# Reshaping a nanobody's interface with EngB

The starting design is a nanobody set against the helices and neighboring loops of the probable GTP-binding protein EngB from Lactiplantibacillus plantarum. Nothing here is measured: the structures are predicted, and every effect on binding is a computational judgment of the modelled interface.

Target sequence: MEVHNVELVMSAVAPSQYPTTGFPEIGLAGRSNVGKSSLINVLINRNSYARTSSQPGKTQTLNFYKVEDQLYFVDVPGYGYAKVSKKEREKWGQMIETYLTSRETLRGVVILVDARHAPTKDDVAMYEWMRYYEMPLLVVATKSDKIPRGKWNKQESLIKKTLNFQAEDDFIAFSAKTKEGKDAVWQWIEAHTVGGN

Starting nanobody: QVQLQESGGGLVQAGGSLRLSCAASGTIYIINSAGWYRQAPGKERELVAGIRPRGRTNYADSVKGRFTISRDNAKNTVYLQMNSLKPEDTAVYYCAVDNGSLGQGLTVELYWGQGTQVTVSS

Backbone model:
């Protein structure tokens, strides 16, 4: 998709705050610093528009980016918060479970992992959790440019084995630096959002 | 904790209809998934109908086309509409719900009701 118009439209913690346009939505989930904002910026042809970093103690929200008056990218707050209280994790969980269970316009979720490392325990838990919701899943292995081409098959196998990756889900290598995987990620997004799903 | 109370059971003639309700109370914030189970005397408890977090349903072959599961999160209630009832449907019916577990890792914890008797006379 050629992208000319993007805006951050809403920060939401409850269904009453969600957009009412009826546009399809793709959720984006991943740990802090996995490259989620870089993926968003590459997809929308911007350098530094999207900022998805979380700070401890800040209220966690779902952030809706409207793209070309056609769809939303939904920034799902990061997981793996060693420095947040149990109460904050519970509130974060309730917000996300309400969204995943109740939001009919949500069409799929992109789960970002860092290609340089085996997925963390939190990455695995998030993958298994999203599978419980039975929605289309795309695993994006970010920073793929950091993996020598001759080692890629071994690294992909490590990532998939660690996730217990299921054959019905999708997997794309991505680099914000080289733009590797940009078109494949867009093709996946369009396949799940076109036609008013 | 979440407490579940089934209602709507009773005695009905074959061919009749009943609607079971399962009302959740306590520390509930959402019904993620739910199921209706039944247990006839001398038999094992069996899944009758299930509804997944995003609304996909599944049914035992013996009830397909006759029973419909639904969920209303505004009322914290799960329903089972039972039509064209047969004597073989006679059982105690139990509901089970999942109140979510995100934030603690995915551990699905099911809460169970006490059961409601359904008796279908020939």
């Amino acid at each position: 998709m050629e992208v000319h118009n993007v805006e951050l439209v809403m920060s939401a913690v409850a269904p009453s705050q969600y957009p009412t346009t009826g546009f399809p939505e793709i959720g984006l989930a991943g740990r802090s610093n996995v490259g989620k904002s870089s993926l968003i910026n590459v997809l929308i042809n911007r350098n530094s528009y999207a900022r998805t970093s979380s700070q401890p103690g800040k209220t966690q929200t779902l952030n809706f980016y409207k793209v070309e008056d056609q769809l939303y990218f939904v920034d799902v707050p990061g997981y793996g918060y060693a420095k947040v209280s149990k109460k904050e994790r519970e509130k974060w969980g309730q917000m996300i479970e309400t969204y995943l269970t109740s939001r009919e316009t949500l069409r799929g979720v992109v789960i970002l992992v860092d290609a340089r490392h085996a997925p963390t325990k939190d990455d695995v838990a998030m993958y298994e959790w999203m599978r419980y919701y039975e929605m289309p899943l795309l695993v994006v292995a970010t920073k793929s440019d950091k993996i020598p081409r001759g080692k890629w098959n071994k690294q992909e196998s490590l990532i998939k084995k660690t996730l217990n990756f299921q054959a019905e889900d999708d997997f794309i290598a991505f680099s914000a630096k080289t733009k590797e995987g940009k078109d494949a990620v867009w093709q996946w997004i369009e396949a799940h959002t076109v036609g008013g799903n | 904790q979440v407490q579940l109370q089934e209602s709507g059971g009773g005695l009905v003639q074959a061919g009749g209809s009943l609607r079971l309700s399962c009302a959740a109370s306590g520390t509930i914030y959402i019904i993620n998934s739910a199921g209706w189970y039944r247990q006839a005397p001398g038999k094992e408890r069996e899944l009758v109908a299930g509804i997944r977090p995003r609304g996909r349903t599944n049914y035992a072959d013996s009830v397909k086309g006759r029973f419909t599961i639904s969920r209303d999160n505004a009322k914290n209630t799960v329903y089972l509409q039972m039509n064209s009832l047969k004597p073989e449907d006679t059982a105690v019916y139990y509901c089970a719900v999942d109140n979510g577990s995100l934030g603690q890792g995915l551990t699905v914890e099911l809460y169970w009701g006490q059961g409601t008797q359904v008796t279908v006379s020939s």

Numbering is sequential along each chain and follows no antibody scheme. All three binding loops, or CDRs, take part. CDR1 lies along the target helix carrying Gln94, Glu97 and Thr101. CDR2 meets target Tyr132, Tyr133 and Glu134 and reaches the backbone around target Arg103. CDR3 touches target Trp92, Glu97, Trp129 and Tyr132. Each step changes the template, meaning the best design so far.

## Step 1: L102F, Q104P

In CDR3, binder Leu102 rests against target Trp92, Ile96 and Trp129 and makes a backbone hydrogen bond to Glu97. Binder Gln104 has no lasting contact.

The variant is a better predicted binder and becomes the template. Pro104 nestles among target Trp92, Ala125, Met126 and Trp129, with a backbone hydrogen bond to Arg89. Phe102 keeps the backbone bond but lies against target Glu90 and Gln94, while binder Ser101 gains hydrogen bonds to target Glu97 and Trp129. Proline may stiffen the loop while covering a nonpolar patch, though neither change is tested alone.

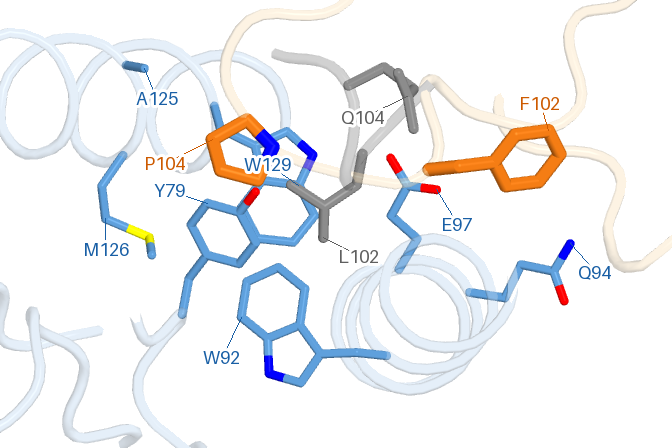
L102F and Q104P near target Trp92, Gln94 and Trp129, with old side chains gray, new ones orange and target residues blue. Throughout, dashed lines are the polar contacts of just the one model drawn; only those that persist from model to model count as bonds in the text.

## Step 2: P53Q, D98V, F102S, G103N

Binder Pro53 sits against target Tyr132 and Tyr133, and binder Asp98 hydrogen-bonds to that same Tyr132. Phe102 covers target Glu90 and Gln94, while Gly103 grazes target Trp92, Gly93, Glu97 and Trp129.

This is a far poorer predicted binder, with no reliable placement on the target. Losing two packing rings and a hydrogen bond could be responsible, but the effects cannot be separated.

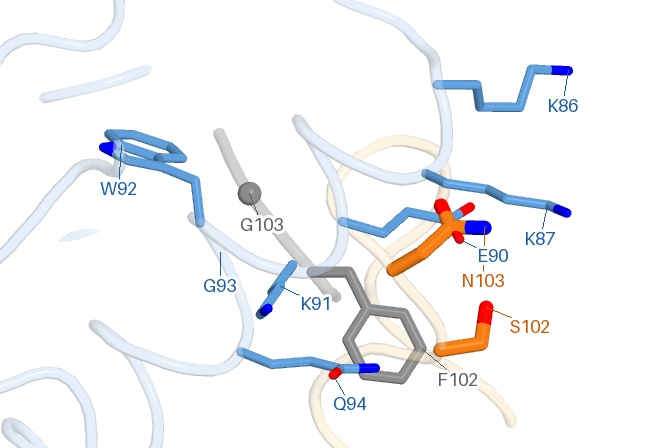
F102S and G103N, laid onto the template's pose, near target Glu90, Trp92 and Gln94.

## Step 3: I30Q, R54Y, F102N, G103F

Binder Ile30 leans on target Thr98 and Thr101. Arg54 hydrogen-bonds to the backbone of target Leu100, Arg103 and Leu106 and lies against Tyr133 and Met135. Binder Phe102 and Gly103 border the helix around target Gly93.

The result is a much poorer predicted binder whose pose is uncertain. Tyrosine cannot reproduce arginine's spread of hydrogen-bond donors, and phenylalanine may not fit where glycine sits.

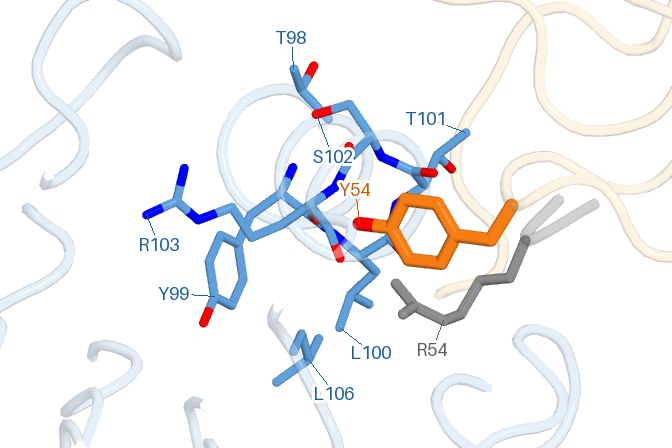
R54Y, laid onto the template's pose, near target Leu100, Arg103 and Leu106.

## Step 4: N32Y, R52K, D98K, G103I

Binder Asn32 hydrogen-bonds to target Thr101 and Tyr133. Arg52 bonds to the backbone of target Tyr132 and forms a salt bridge with Glu134. Binder Asp98 also bonds to target Tyr132, and Gly103 only skims the surface.

Together these give a far poorer predicted binder, without a dependable structure for the complex. Added bulk at binder positions 32 and 103 and the charge reversal at 98 are all plausible causes.

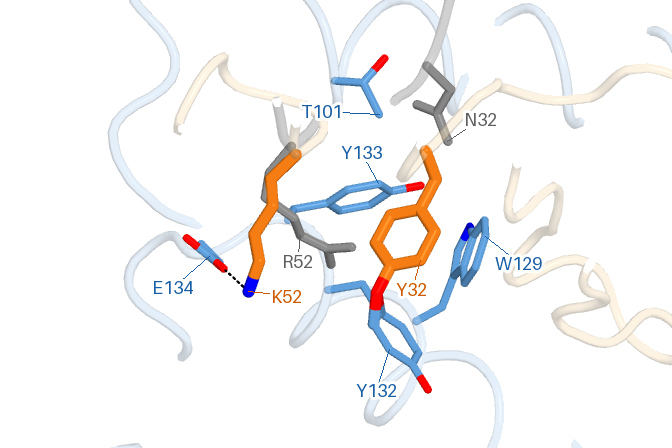
N32Y and R52K near target Thr101, Tyr132, Tyr133 and Glu134.

## Step 5: N32L, R52N, F102Q, P104M

Binder Asn32 and Arg52 make polar links to target Thr101, Tyr132, Tyr133 and Glu134. Phe102 rests on target Glu90 and Gln94, and Pro104 on the patch around target Trp92 and Trp129.

A much poorer predicted binder results, and it cannot be placed with confidence. Trading both CDR3 rings for flexible side chains may loosen the loop, although any of the changes could contribute.

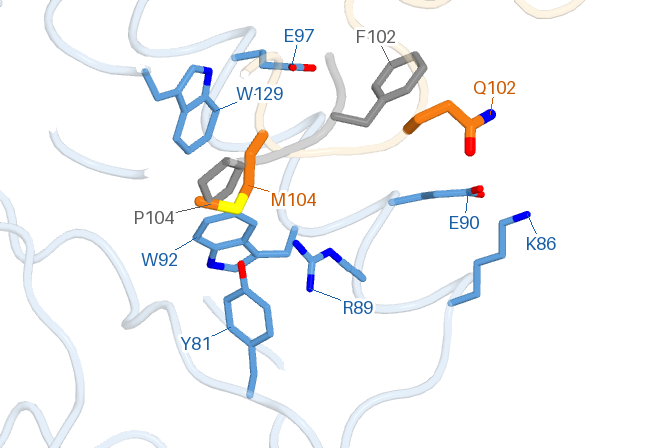
P104M and F102Q near target Arg89, Glu90, Trp92 and Trp129.

## Step 6: S101D, G103R

Binder Ser101 hydrogen-bonds to target Glu97 and Trp129, both of which binder Gly103 lightly touches.

The variant is a poorer predicted binder. Asp101 retains only the backbone bond to target Glu97, which the new arginine merely brushes. Binder Phe102 shifts toward target Gly93 and Trp129 and loses its own bond to Glu97. An aspartate beside a glutamate probably brings repulsion, and the arginine forms no salt bridge to compensate.

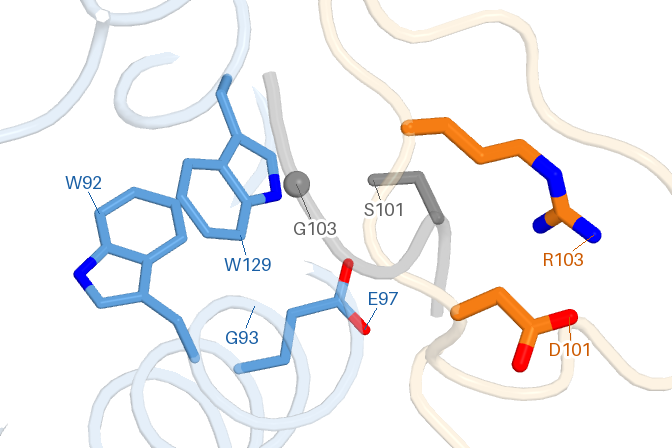
S101D and G103R near target Trp92, Gly93, Glu97 and Trp129.

## Step 7: Y29H, S33A

In CDR1, Tyr29 lies against target Gln94 and Thr98, and Ser33 hydrogen-bonds to target Tyr132.

The pair makes a better predicted binder, and both changes are carried forward. His29 stays against target Gln94, while Ala33 scarcely reaches target Tyr132. No contact is gained, so the contacts do not explain the improvement.

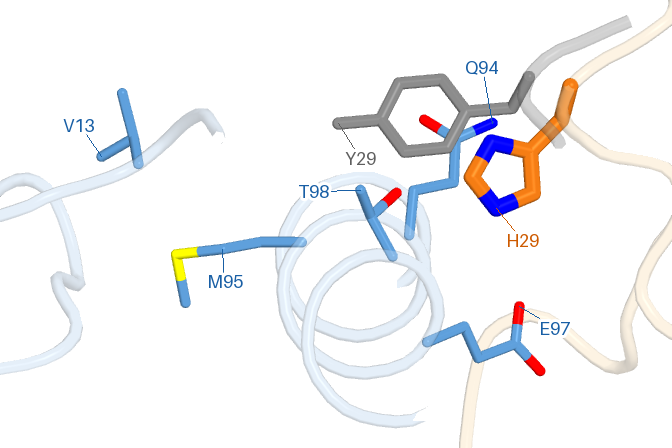
Y29H near target Gln94, Glu97 and Thr98.

## Step 8: D98N, S101T, F102W, G103E

Within CDR3, Asp98 bonds to target Tyr132, and Ser101 to target Glu97 and Trp129. Phe102 and Gly103 lie along the target helix that carries Glu97.

This combination is a far poorer predicted binder, and no trustworthy pose emerges. Larger side chains at consecutive positions may crowd the loop, and the new glutamate could repel target Glu97.

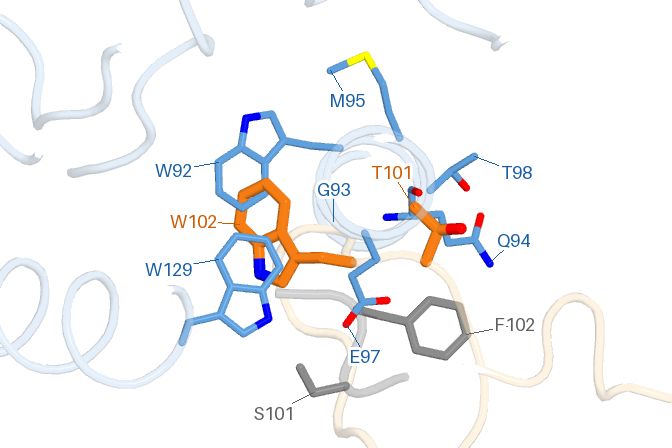
F102W and S101T, laid onto the template's pose, near target Gln94, Glu97 and Trp129.

## Step 9: N99K, L106W

Neither Asn99 nor Leu106 of the binder's CDR3 touches the target consistently in the template.

Changing them yields a poorer predicted binder. Lys99 finds no steady partner, while Trp106 settles against target Ala125, Glu128 and Trp129. CDR1 gains contacts too, but binder Ser101 loses hydrogen bonds to target Glu97 and Trp129, and Phe102 loses its backbone bond. The new packing may not repay the disturbance to CDR3.

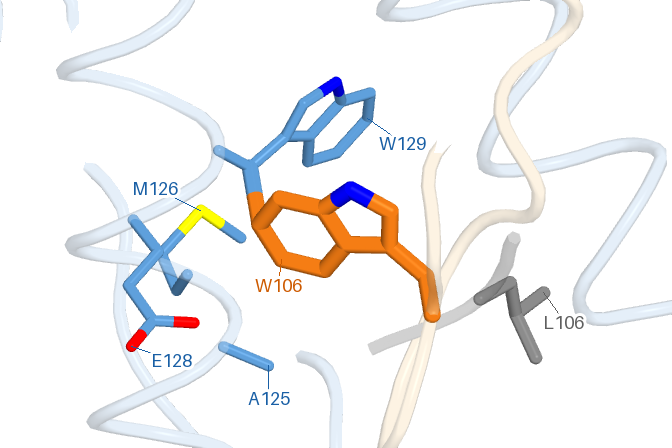
L106W near target Ala125, Met126, Glu128 and Trp129.

## Step 10: N32L, D98E, N99K, L106W

The previous pair returns with changes to binder Asn32, which hydrogen-bonds to target Thr101 and Tyr133, and binder Asp98, which bonds to target Tyr132.

The design is a better predicted binder, and all four changes enter the template. Leu32 fits against target Glu97, Tyr132 and Tyr133, and Glu98 preserves the bond to Tyr132. Trp106 now rests on target Trp129 and Tyr132, while Lys99 still lacks a partner. Binder Ser101 gives up its hydrogen bonds, but His29 gains one to target Thr98 and Phe102 a backbone bond to target Arg89.

Comparison with step 9 shows that N32L, D98E or both make the difference in this background, perhaps by helping form continuous packing around target Tyr132. N32L also appears in step 5, so a change can belong to both a losing and a winning combination.

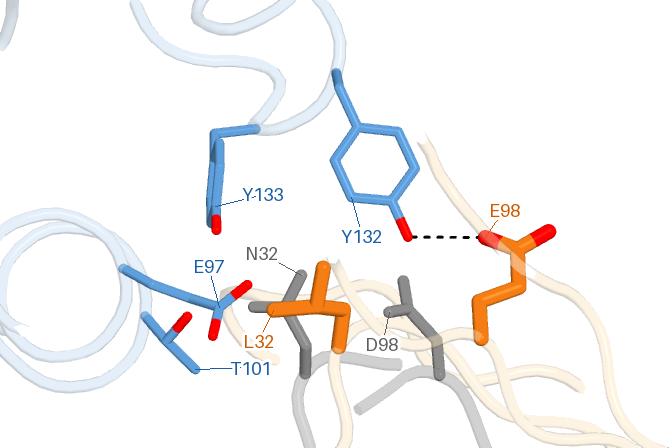
N32L and D98E near target Glu97, Thr101, Tyr132 and Tyr133.

## Step 11: R52N, F102M

Binder Arg52 bonds to the backbone of target Tyr132 and pairs with Glu134. Phe102 now lies against target Gly93, Glu97 and Trp129.

The variant is a comparable predicted binder, and the template stays. Asn52 only grazes target Tyr133 and Glu134, and binder Arg56 swaps its salt bridge with Glu134 for a bond to that residue's backbone. Met102 contacts target Arg89, Glu90, Trp92 and Trp129. Either the salt bridges contribute little or the methionine's packing offsets their loss.

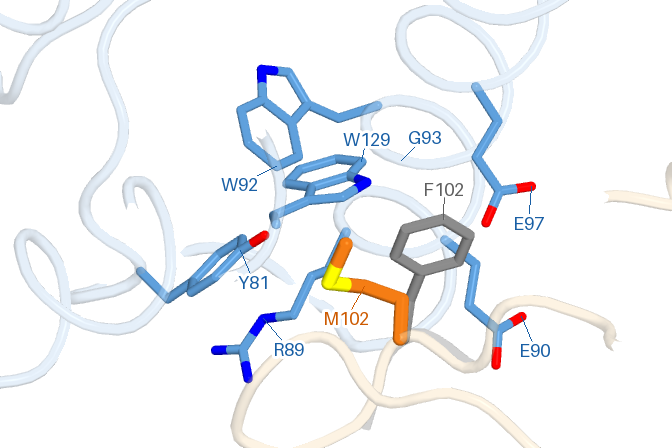
F102M near target Arg89, Glu90, Trp92 and Trp129.

## Step 12: H29I, G100A, W106L, V108E

Binder His29 hydrogen-bonds to target Thr98 and the Gln94 backbone, and Gly100 brushes target Glu97. Binder Trp106 and Val108 both lean on target Tyr132, with Trp106 also covering target Trp129.

The outcome is a far poorer predicted binder. Ile29 and Leu106 make no stable contact with the target, Glu108 hardly touches target Tyr132, and Ala100 remains peripheral. The likely cost is losing CDR1 hydrogen bonds and CDR3 packing at once.

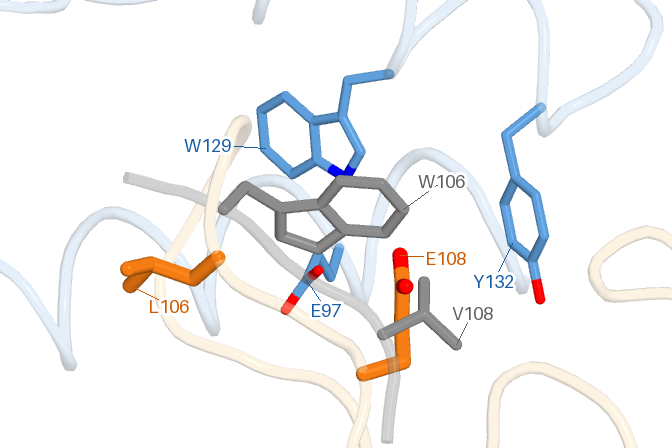
W106L and V108E near target Glu97, Trp129 and Tyr132.

## Step 13: I30Q, R54T

Binder Ile30 sits against target Glu97 and Thr101, while Arg54 holds the backbone of target Leu100, Arg103 and Leu106.

These changes produce a much poorer predicted binder. Gln30 hydrogen-bonds to target Thr101, but Thr54 makes only glancing contacts. Threonine seems too short to reach the backbone carbonyls that suit arginine, though lost isoleucine packing may also matter.

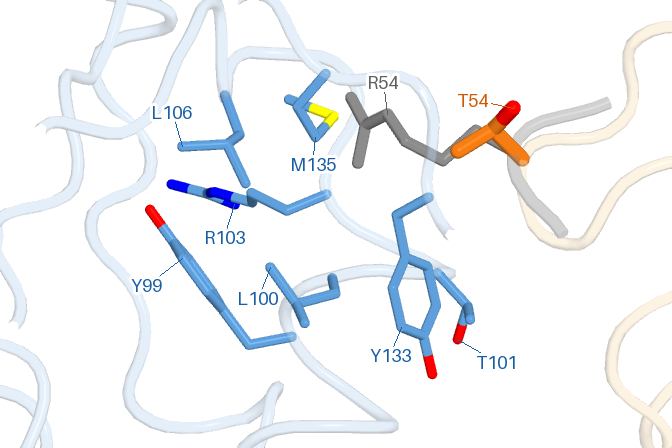
R54T near target Leu100, Arg103, Leu106 and Tyr133.

## Step 14: L32P, P53A, R54M, G103E

Binder Leu32 and Pro53 cover target Tyr132 and Tyr133, Arg54 grips the target backbone, and Gly103 makes a backbone hydrogen bond to target Arg89.

The variant is a far poorer predicted binder, and its pose shifts. Pro32 loses touch with target Glu97 and Ala53 with target Tyr132, while Met54 and Glu103 barely reach the target. Binder His29 loses its hydrogen bonds and Arg52 its salt bridge. Methionine cannot donate arginine's hydrogen bonds, which may help explain the slippage.

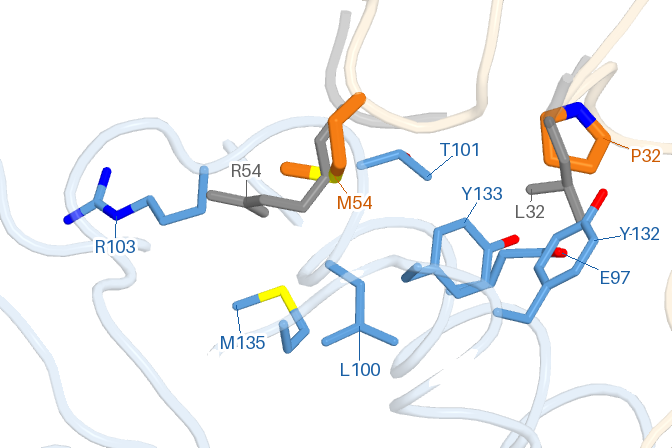
R54M and L32P near target Glu97, Leu100, Tyr132 and Tyr133.

## Step 15: L32I, P53Y

Binder Leu32 and Pro53 share the surface of target Tyr132 and Tyr133, and the leucine also meets target Glu97.

A much poorer predicted binder emerges. Ile32 no longer touches target Tyr133. Tyr53 contacts target Thr101 and Tyr133 and bonds to the latter's backbone, but binder Arg54 loses its packing there. The large ring and altered branching probably disturb a close fit, despite the new hydrogen bond.

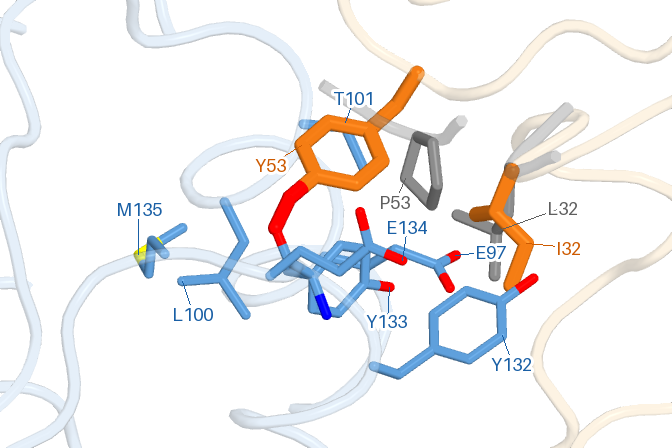
P53Y and L32I near target Glu97, Thr101, Tyr132 and Tyr133.

## Step 16: L32A, A33L

Binder Leu32 rests on target Glu97, Tyr132 and Tyr133, while its neighbor Ala33 just reaches Tyr132.

The swap gives a far poorer predicted binder with no credible pose. Moving the bulk along by one residue may leave a gap at position 32 and cause crowding at 33.

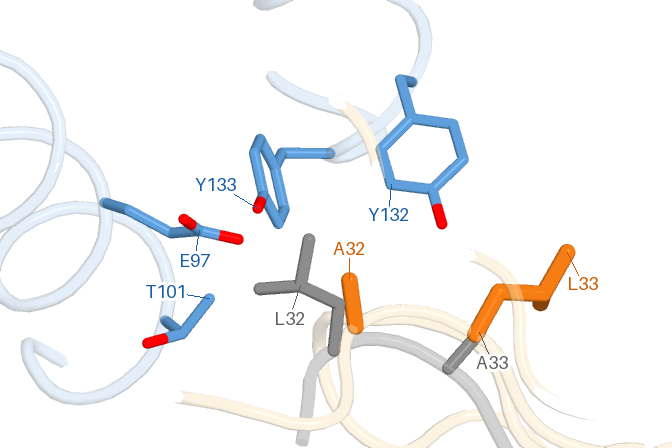
L32A and A33L near target Glu97, Thr101, Tyr132 and Tyr133.

## The final design

The best design overall comes from step 10 and carries Y29H, N32L, S33A, D98E, N99K, L102F, Q104P and L106W. It is a far better predicted binder than the start, and its interface is modelled with confidence.

Final nanobody: QVQLQESGGGLVQAGGSLRLSCAASGTIHIILAAGWYRQAPGKERELVAGIRPRGRTNYADSVKGRFTISRDNAKNTVYLQMNSLKPEDTAVYYCAVEKGSFGPGWTVELYWGQGTQVTVSS

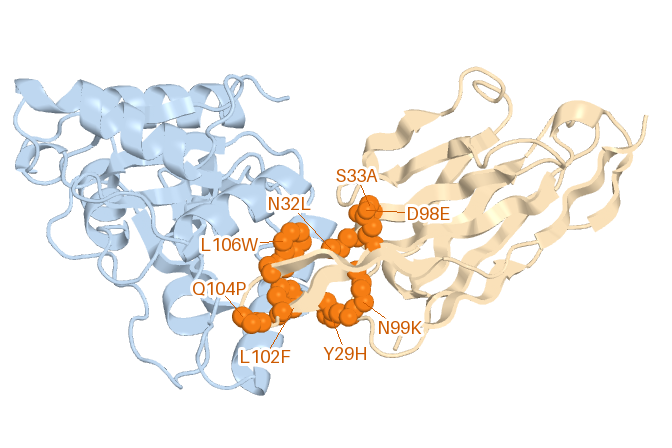
The final complex, with the target pale blue, the binder pale orange and side chains that differ from the start as orange spheres.

## What EngB wants from a binder

The predictions favor close nonpolar packing around target Trp129, Tyr132 and Tyr133. The binder supplies it with Leu32, Pro53, Phe102, Trp106 and Val108, alongside an acidic residue at 98 that hydrogen-bonds to target Tyr132. Methionine also appears acceptable at binder position 102, and the value of Trp106 seems to depend on its neighbors.

Around this core, the models favor binder Arg54 reaching the target backbone, His29 and Ile30 along the helix bearing target Glu97, and a CDR3 turn that keeps Gly103 and Pro104. The salt bridges to target Glu134 look more negotiable.

Every variant replacing binder Pro53, Arg54 or Gly103 is a poorer predicted binder, although each carries other changes too. With that caveat, the predictions argue against bulk at binder positions 33, 53 and 103, small or polar side chains at 102, and new negative charges at 101, 103 or 108.